# Designing a minibinder for a bacterial peptidoglycan binding-like domain

How can a helical binder grip a surface made mostly of loops, where aromatic rings and prolines lie among acidic side chains and exposed backbone? It must cover the nonpolar patches without stripping water from polar groups that are then left with no partner. That is the problem posed by this site on a bacterial peptidoglycan binding-like domain-containing protein.

Target sequence: MLLSLKQTLNQDSPADPNDVLQVKKALIKTGHYDLPDYGLTPYPDTILFTAIKNFQKDSGLKVNGIICPHGKTIAKLNEELNKENPGVKSPIIRCPQCGGPHGGSKGDLCPDCDAKS

Starting binder sequence: GPLEEGRRQLRKFVKANPDAFKKNPDLESMAKILVKNLPSQLRKTLLMQLKFIAMNAKADKSLSKKEKEKKMEEEMTIQLGRFVKALNKIRQ

Predicted complex (target, then binder):
Amino acid sequence: MLLSLKQTLNQDSPADPNDVLQVKKALIKTGHYDLPDYGLTPYPDTILFTAIKNFQKDSGLKVNGIICPHGKTIAKLNEELNKENPGVKSPIIRCPQCGGPHGGSKGDLCPDCDAKS
Amino acid sequence: GPLEEGRRQLRKFVKANPDAFKKNPDLESMAKILVKNLPSQLRKTLLMQLKFIAMNAKADKSLSKKEKEKKMEEEMTIQLGRFVKALNKIRQ
């Protein structure tokens, strides 16, 4: 689930085909990349860089269309990918009303979503 | 697979454009003609993907010169075929 880039994704340097596919899939999930009629290809396209810029804008980040392996854009993208309803699935926890299992914080619930604590 | 589909689409493109091609056209000539026929958005996208195919092959230190050329030819064939298919959908 966590994205990891082998190298910076930008318009002027090599891009690992697996990294490109994973970033495209992540941006589909966040709503920033729409699958084009030519399909999901393992190479950057103009739509990908537009989607990166739009994600950066929506996230309050520097809007440059560049994702560095250890930068704020990939960190925010990974944060968004794990932010679901029932949102916080990982480190912290969750759930009440059916969020699913809770790793155990704040005292909450489920096998069936009642007061798990 | 994807390479065979790319080859099939390129053969159809050549047959559909007999005045544009000499007998037995090479991949470069097919690319040039396809680029001329694509709408601006698709043209820019295809050219960008071809650029990345070349950059990725150049950066792969595990490949000989011959292996790089073959890899680029195969990846280019696949992408050109995708864009032939996309062009045909626009023209329907």

The binder has 92 residues and meets the target through helices 3 and 4. Each variant makes one swap in the baseline, meaning the best design so far. All structures and binding outcomes here come from computation, not from experiment.

## 1. Q9E

What happens when Q9E puts a negative charge on binder helix 1?

Predicted affinity is essentially unchanged. Neither Gln9 nor Glu9 makes a lasting contact with the target, so the charge probably lies too far from the interface to matter. The starting design remains the baseline.

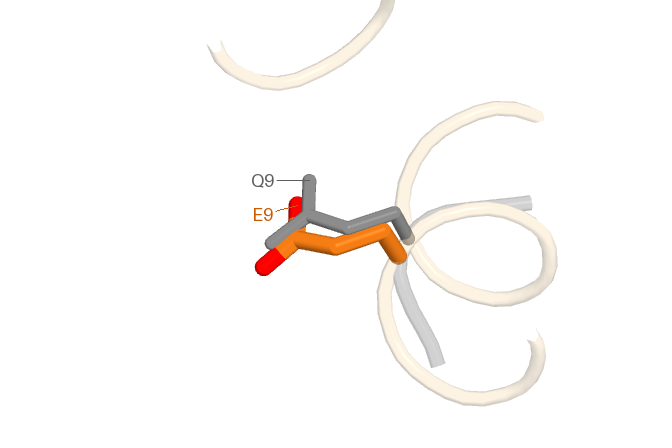
Q9E, with the old side chain gray and the new one orange; target residues, blue in these close-ups, are too distant to appear here. Throughout, dashed lines are the polar contacts of just the one model drawn; the description keeps to bonds found in a majority of the models.

## 2. Q79L

Q79L replaces an amide on helix 4 with a branched hydrocarbon. How does the binder fare?

Predicted affinity increases greatly. Binder Gln79 rests against target Tyr43, whereas Leu79 settles against target Thr41. Binder Thr45 also rearranges, gaining a hydrogen bond to target Tyr38. Leucine plausibly suits this spot because it can be buried without the cost of dehydrating an amide. Q79L joins the baseline.

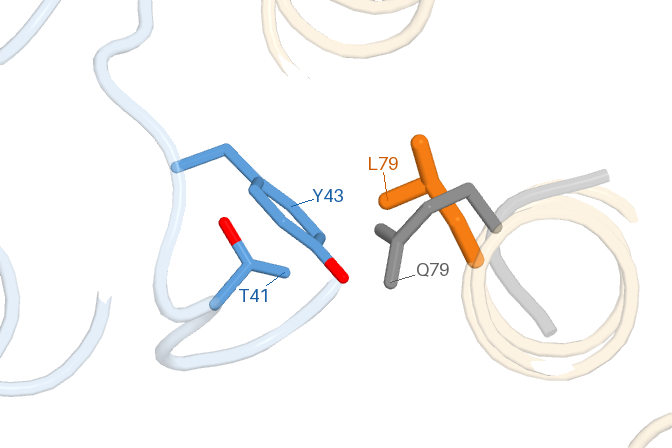
Q79L beside target Thr41 and Tyr43.

## 3. R82E

What follows from reversing a charge on helix 4 with R82E?

The variant is a far poorer predicted binder and is set aside. Binder Arg82 hydrogen-bonds to the backbone of target Tyr38 and lies against target Thr41, while Glu82 only grazes that tyrosine. Glutamate is shorter and cannot donate a hydrogen bond to a backbone carbonyl, and its charge may be unwelcome near target Asp37.

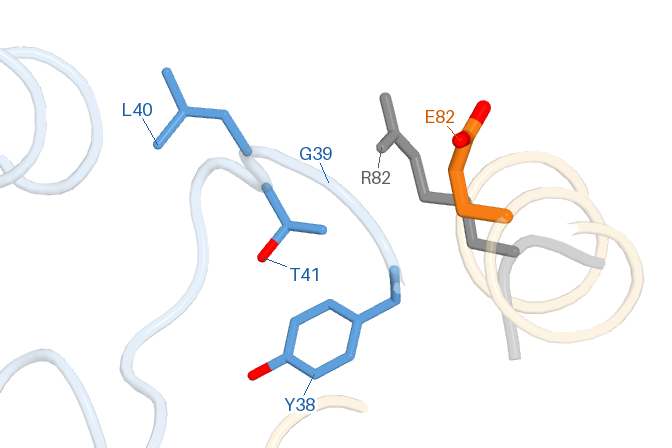
R82E with target Tyr38, Gly39, Leu40 and Thr41.

## 4. T45V

T45V exchanges a hydroxyl for a methyl group on helix 3. What is the effect?

The swap is predicted to be harmful, so Thr45 stays. The threonine hydrogen-bonds to target Tyr38 and to the backbone of target Thr46. Valine touches target Tyr38, Asp45 and Ile47 but can form neither bond, and binder Leu42 loses its contact with that tyrosine. The new packing apparently fails to repay these losses.

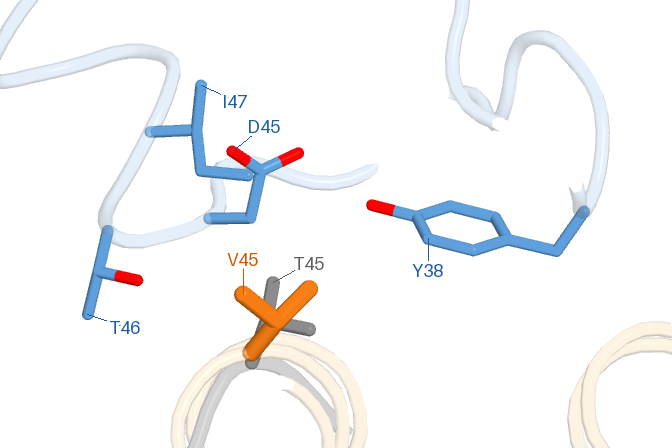
T45V among target Tyr38, Asp45, Thr46 and Ile47.

## 5. M76I

How does the design respond when M76I places a stiffer, branched side chain on helix 4?

It becomes a better predicted binder. Neither Met76 nor Ile76 holds a contact with the target, so direct interactions do not explain the gain. Binder Arg82 does acquire a hydrogen bond to the backbone of target Leu40, which suggests that isoleucine may adjust how helix 4 sits. The baseline now carries M76I along with Q79L.

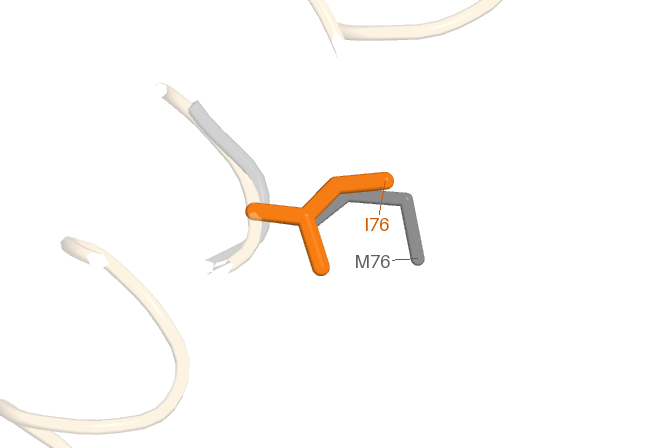
M76I, with no target residue near enough to be drawn.

## 6. T45Y

What does T45Y do by bringing an aromatic ring to helix 3?

It is predicted to be harmless but offers no gain, and the baseline keeps Thr45. Tyr45 gives up the threonine's hydrogen bond to target Tyr38, still touches that residue, and reaches target Thr46 and Ile47. The bond is therefore dispensable in this setting. A large ring may compensate for it with broader packing than valine can supply.

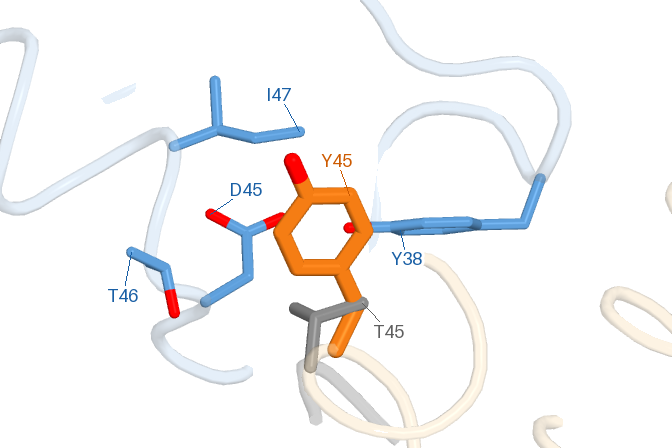
T45Y with target Tyr38, Asp45, Thr46 and Ile47.

## 7. I90S

Near the end of helix 4, I90S trades a hydrophobic residue for a small polar one. What results?

Predicted affinity decreases, and Ile90 is retained. The isoleucine only brushes target Asp37, and serine has no persistent target contact. So faint an interaction hardly explains the drop. Serine may weaken the helix or its packing within the binder, which would fit the accompanying separation of binder Leu79 from target Thr41.

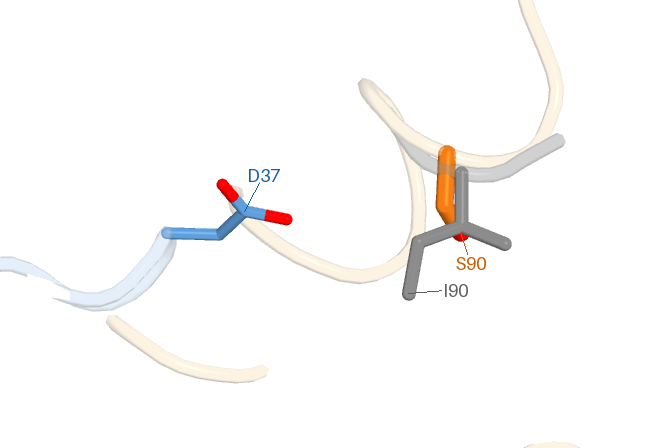
I90S near target Asp37.

## 8. N56R

N56R turns a short amide on helix 3 into a long cation. How does it compare?

This variant is a poorer predicted binder and is not kept. Like Asn56, Arg56 hydrogen-bonds to the backbone of target Ala15. It adds a bond to the backbone of target Pro42 and touches target Pro17 and Tyr43. However, binder Phe52, Ala59 and Leu79 lose their respective contacts with target Ala15, Pro14 and Thr41. Making room for arginine seems to cost more than its own contacts return.

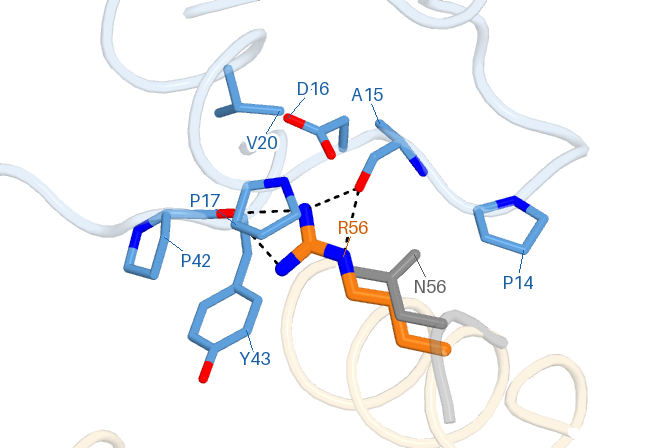
N56R with target residues including Pro14, Ala15, Pro17, Pro42 and Tyr43.

## 9. M48R

What if M48R gives helix 3 a side chain that is still long and flexible, but charged?

Predicted affinity decreases sharply, so Met48 stays. Methionine spans target Asp45, Thr46 and Phe49. Arginine keeps only the aspartate contact, and forms no salt bridge despite the opposite charges. Binder Lys51 and Phe52 also let go of target Gln11. The patch around target Phe49 appears to need a nonpolar partner.

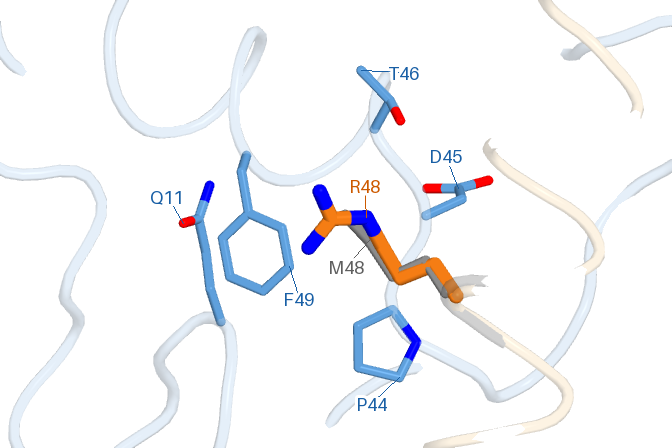
M48R with target Gln11, Pro44, Asp45, Thr46 and Phe49.

## 10. F52W

F52W enlarges an aromatic side chain on helix 3. What is the outcome?

The swap is predicted to be very harmful and is dropped. Binder Phe52 nestles among target Gln11, Ala15, Pro44 and Phe49, linking parts of the target that are distant in sequence. Trp52 keeps all of these but Phe49, while hydrogen bonds from binder Lys51 and Arg82 to the backbones of target Gln11 and Leu40 disappear. The bigger ring probably cannot seat itself without shifting the interface.

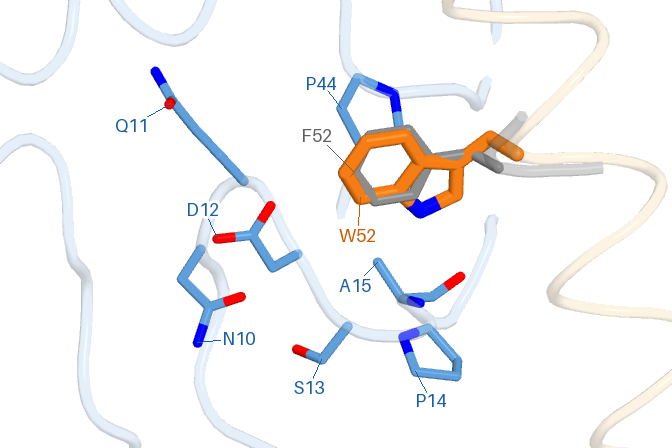
F52W with target Asn10 through Ala15, and Pro44.

## 11. M48A

How does shortening a helix 3 side chain to a methyl group, as M48A does, affect the design?

The result is a much poorer predicted binder, and the baseline stands. Ala48 reaches none of methionine's partners, target Asp45, Thr46 and Phe49. Taken with M48R, this suggests that avoiding charge is not enough: the position needs a nonpolar side chain long enough to cover the patch.

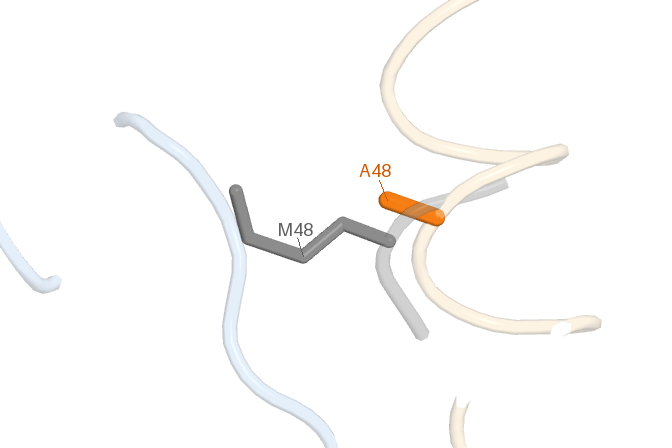
M48A, with the old binder laid onto the new pose and no target residue close enough to show.

## 12. M55Q

M55Q puts an amide of similar length in place of a methionine on helix 3. What changes?

Predicted affinity decreases steeply, and Met55 is kept. The methionine lies along target Asp12 and Ser13, whereas Gln55 merely skims these residues and target Pro14. Binder Lys51 and Phe52 lose their hold on target Gln11 as well. Even a polar loop offers carbon surfaces, and methionine may cover them more readily than an amide that prefers water.

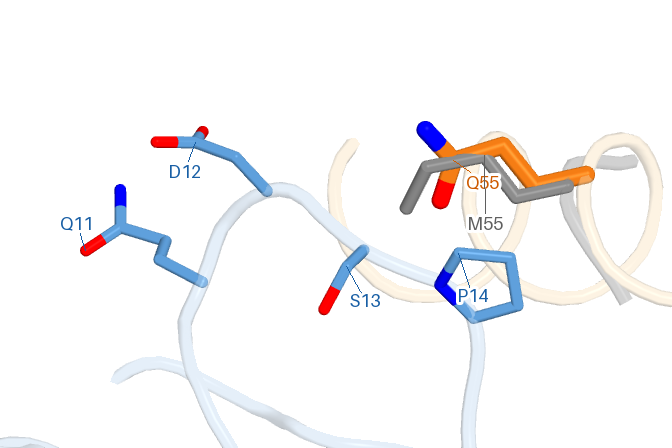
M55Q alongside target Gln11, Asp12, Ser13 and Pro14.

## 13. F83M

What comes of F83M, which replaces a ring on helix 4 with a flexible thioether?

Predicted affinity holds about level, and the baseline retains Phe83. Both side chains lean against target Tyr38, so hydrophobic contact seems sufficient here without aromaticity. Binder Leu79 loses touch with target Thr41 at no evident cost, a caution against attributing the benefit of Q79L to that contact alone.

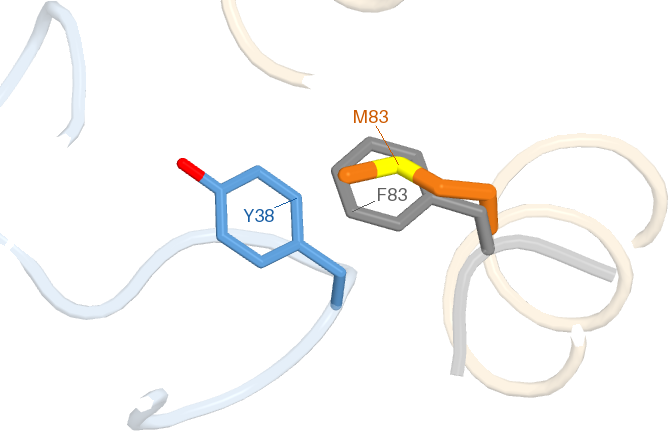
F83M next to target Tyr38.

## 14. R82M

R82M removes a charge from helix 4 while keeping a long side chain. How does it perform?

The swap is predicted to be harmful, so Arg82 remains. In this baseline, arginine hydrogen-bonds to the backbones of target Tyr38 and Leu40. Met82 sits against target Gly39 and Thr41 but cannot replace those bonds. Both swaps at this position point to the value of arginine's hydrogen-bond donors, with methionine's packing perhaps limiting the damage.

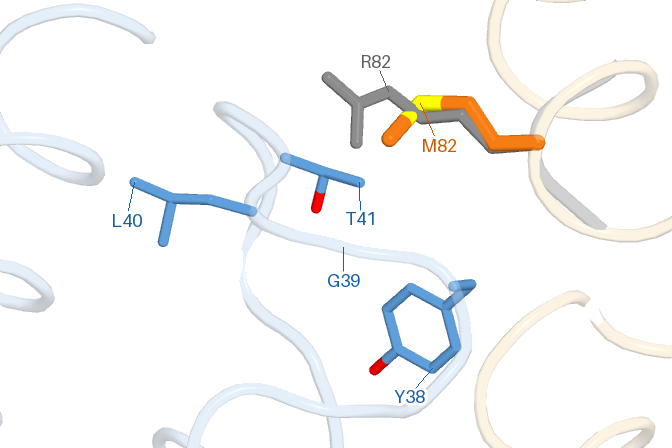
R82M with target Tyr38, Gly39, Leu40 and Thr41.

## 15. F52L

What happens when F52L exchanges a ring on helix 3 for an aliphatic side chain?

A large decrease in predicted affinity follows, and the variant is discarded. Of the target residues around binder Phe52, leucine holds only Pro44, giving up Gln11, Ala15 and Phe49. Binder Lys51 and Arg82 also lose their bonds to target Gln11 and Leu40. Hydrophobicity alone apparently cannot stand in for the ring's reach and flat shape.

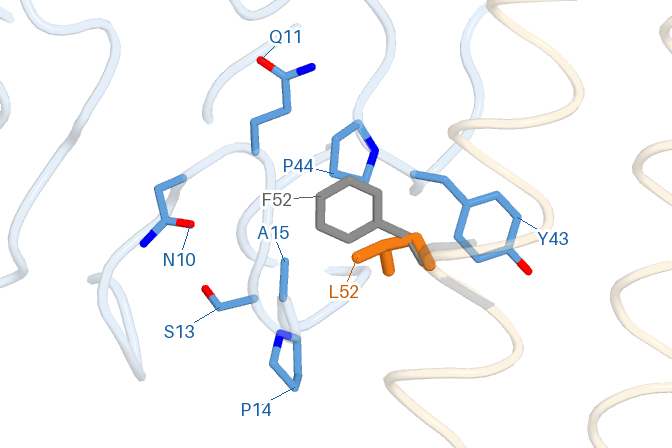
F52L with target residues including Gln11, Ala15, Tyr43 and Pro44.

## 16. F52V

F52V puts a compact, branched residue at the same position. Where does that leave the design?

It is a far poorer predicted binder than the baseline, which keeps Phe52. Val52 touches only target Tyr43 and Pro44, and binder Met48 comes away from target Thr46 and Phe49. New hydrogen bonds from binder Gln49 to the target backbone do not rescue the variant. Since larger and smaller replacements both fare badly, this pocket probably selects for shape.

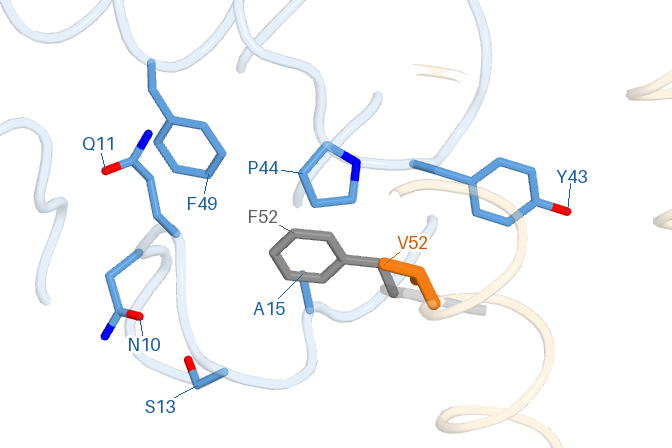
F52V with target residues including Gln11, Ala15, Tyr43, Pro44 and Phe49.

## 17. L79V

What is the effect of L79V, which makes a helix 4 side chain one carbon smaller?

Predicted affinity decreases, and Leu79 stays. Val79 contacts target Tyr43 in place of Thr41, much as the original glutamine does. Leucine's extra reach may fill the space better, and its greater preference for helices could also contribute.

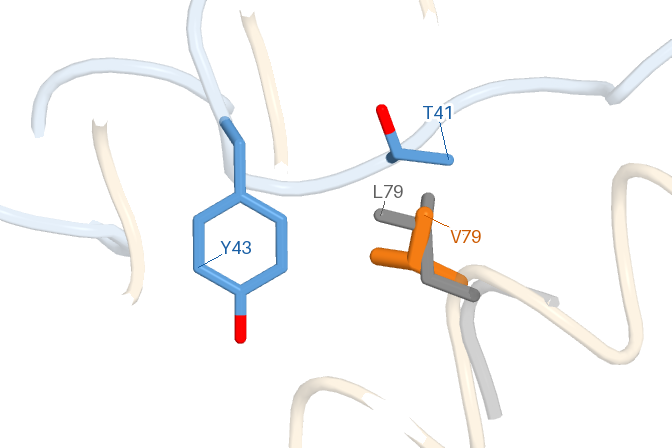
L79V beside target Thr41 and Tyr43.

## The final design and what the target wants

The best design overall carries M76I and Q79L. It is a far better predicted binder than the starting design, and its interface is modelled with confidence.

Final binder sequence: GPLEEGRRQLRKFVKANPDAFKKNPDLESMAKILVKNLPSQLRKTLLMQLKFIAMNAKADKSLSKKEKEKKMEEEITILLGRFVKALNKIRQ

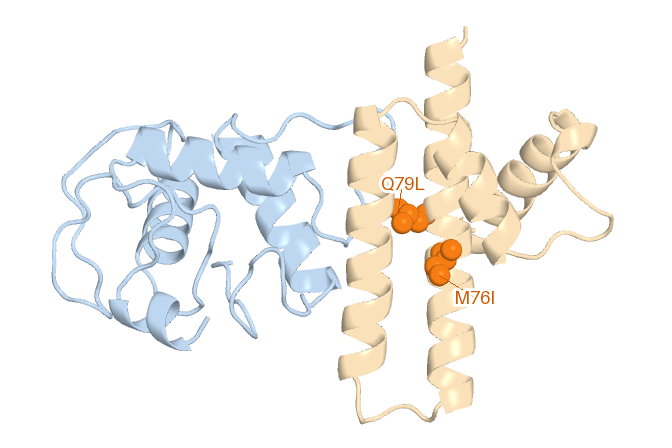
The final complex, with the target pale blue, the binder pale orange and the side chains changed by M76I and Q79L as orange spheres.

The predictions favor a closely fitted nonpolar core on binder helix 3: phenylalanine at 52 among target Gln11, Ala15, Pro44 and Phe49, methionine at 48 reaching target Thr46 and Phe49, and methionine at 55 along target Asp12 and Ser13. Around this core, they prefer compact asparagine to arginine at 56, and threonine or tyrosine to valine at 45. Binder Gln49, Lys51 and Glu75 add hydrogen bonds in the model, though no swap tests them.

On helix 4, the predictions favor leucine at 79 and arginine at 82, the latter bonding to the backbone of target Tyr38 and Leu40. Either phenylalanine or methionine serves at 83. Isoleucine is preferred at 76 and 90, possibly because it supports the binder's own structure.

The changes to avoid, on these predictions, are resizing Phe52, shortening or charging Met48, making Met55 polar and removing the hydrogen-bond donors of Arg82. Extra contacts at one position are not expected to help if they unseat the residues around it.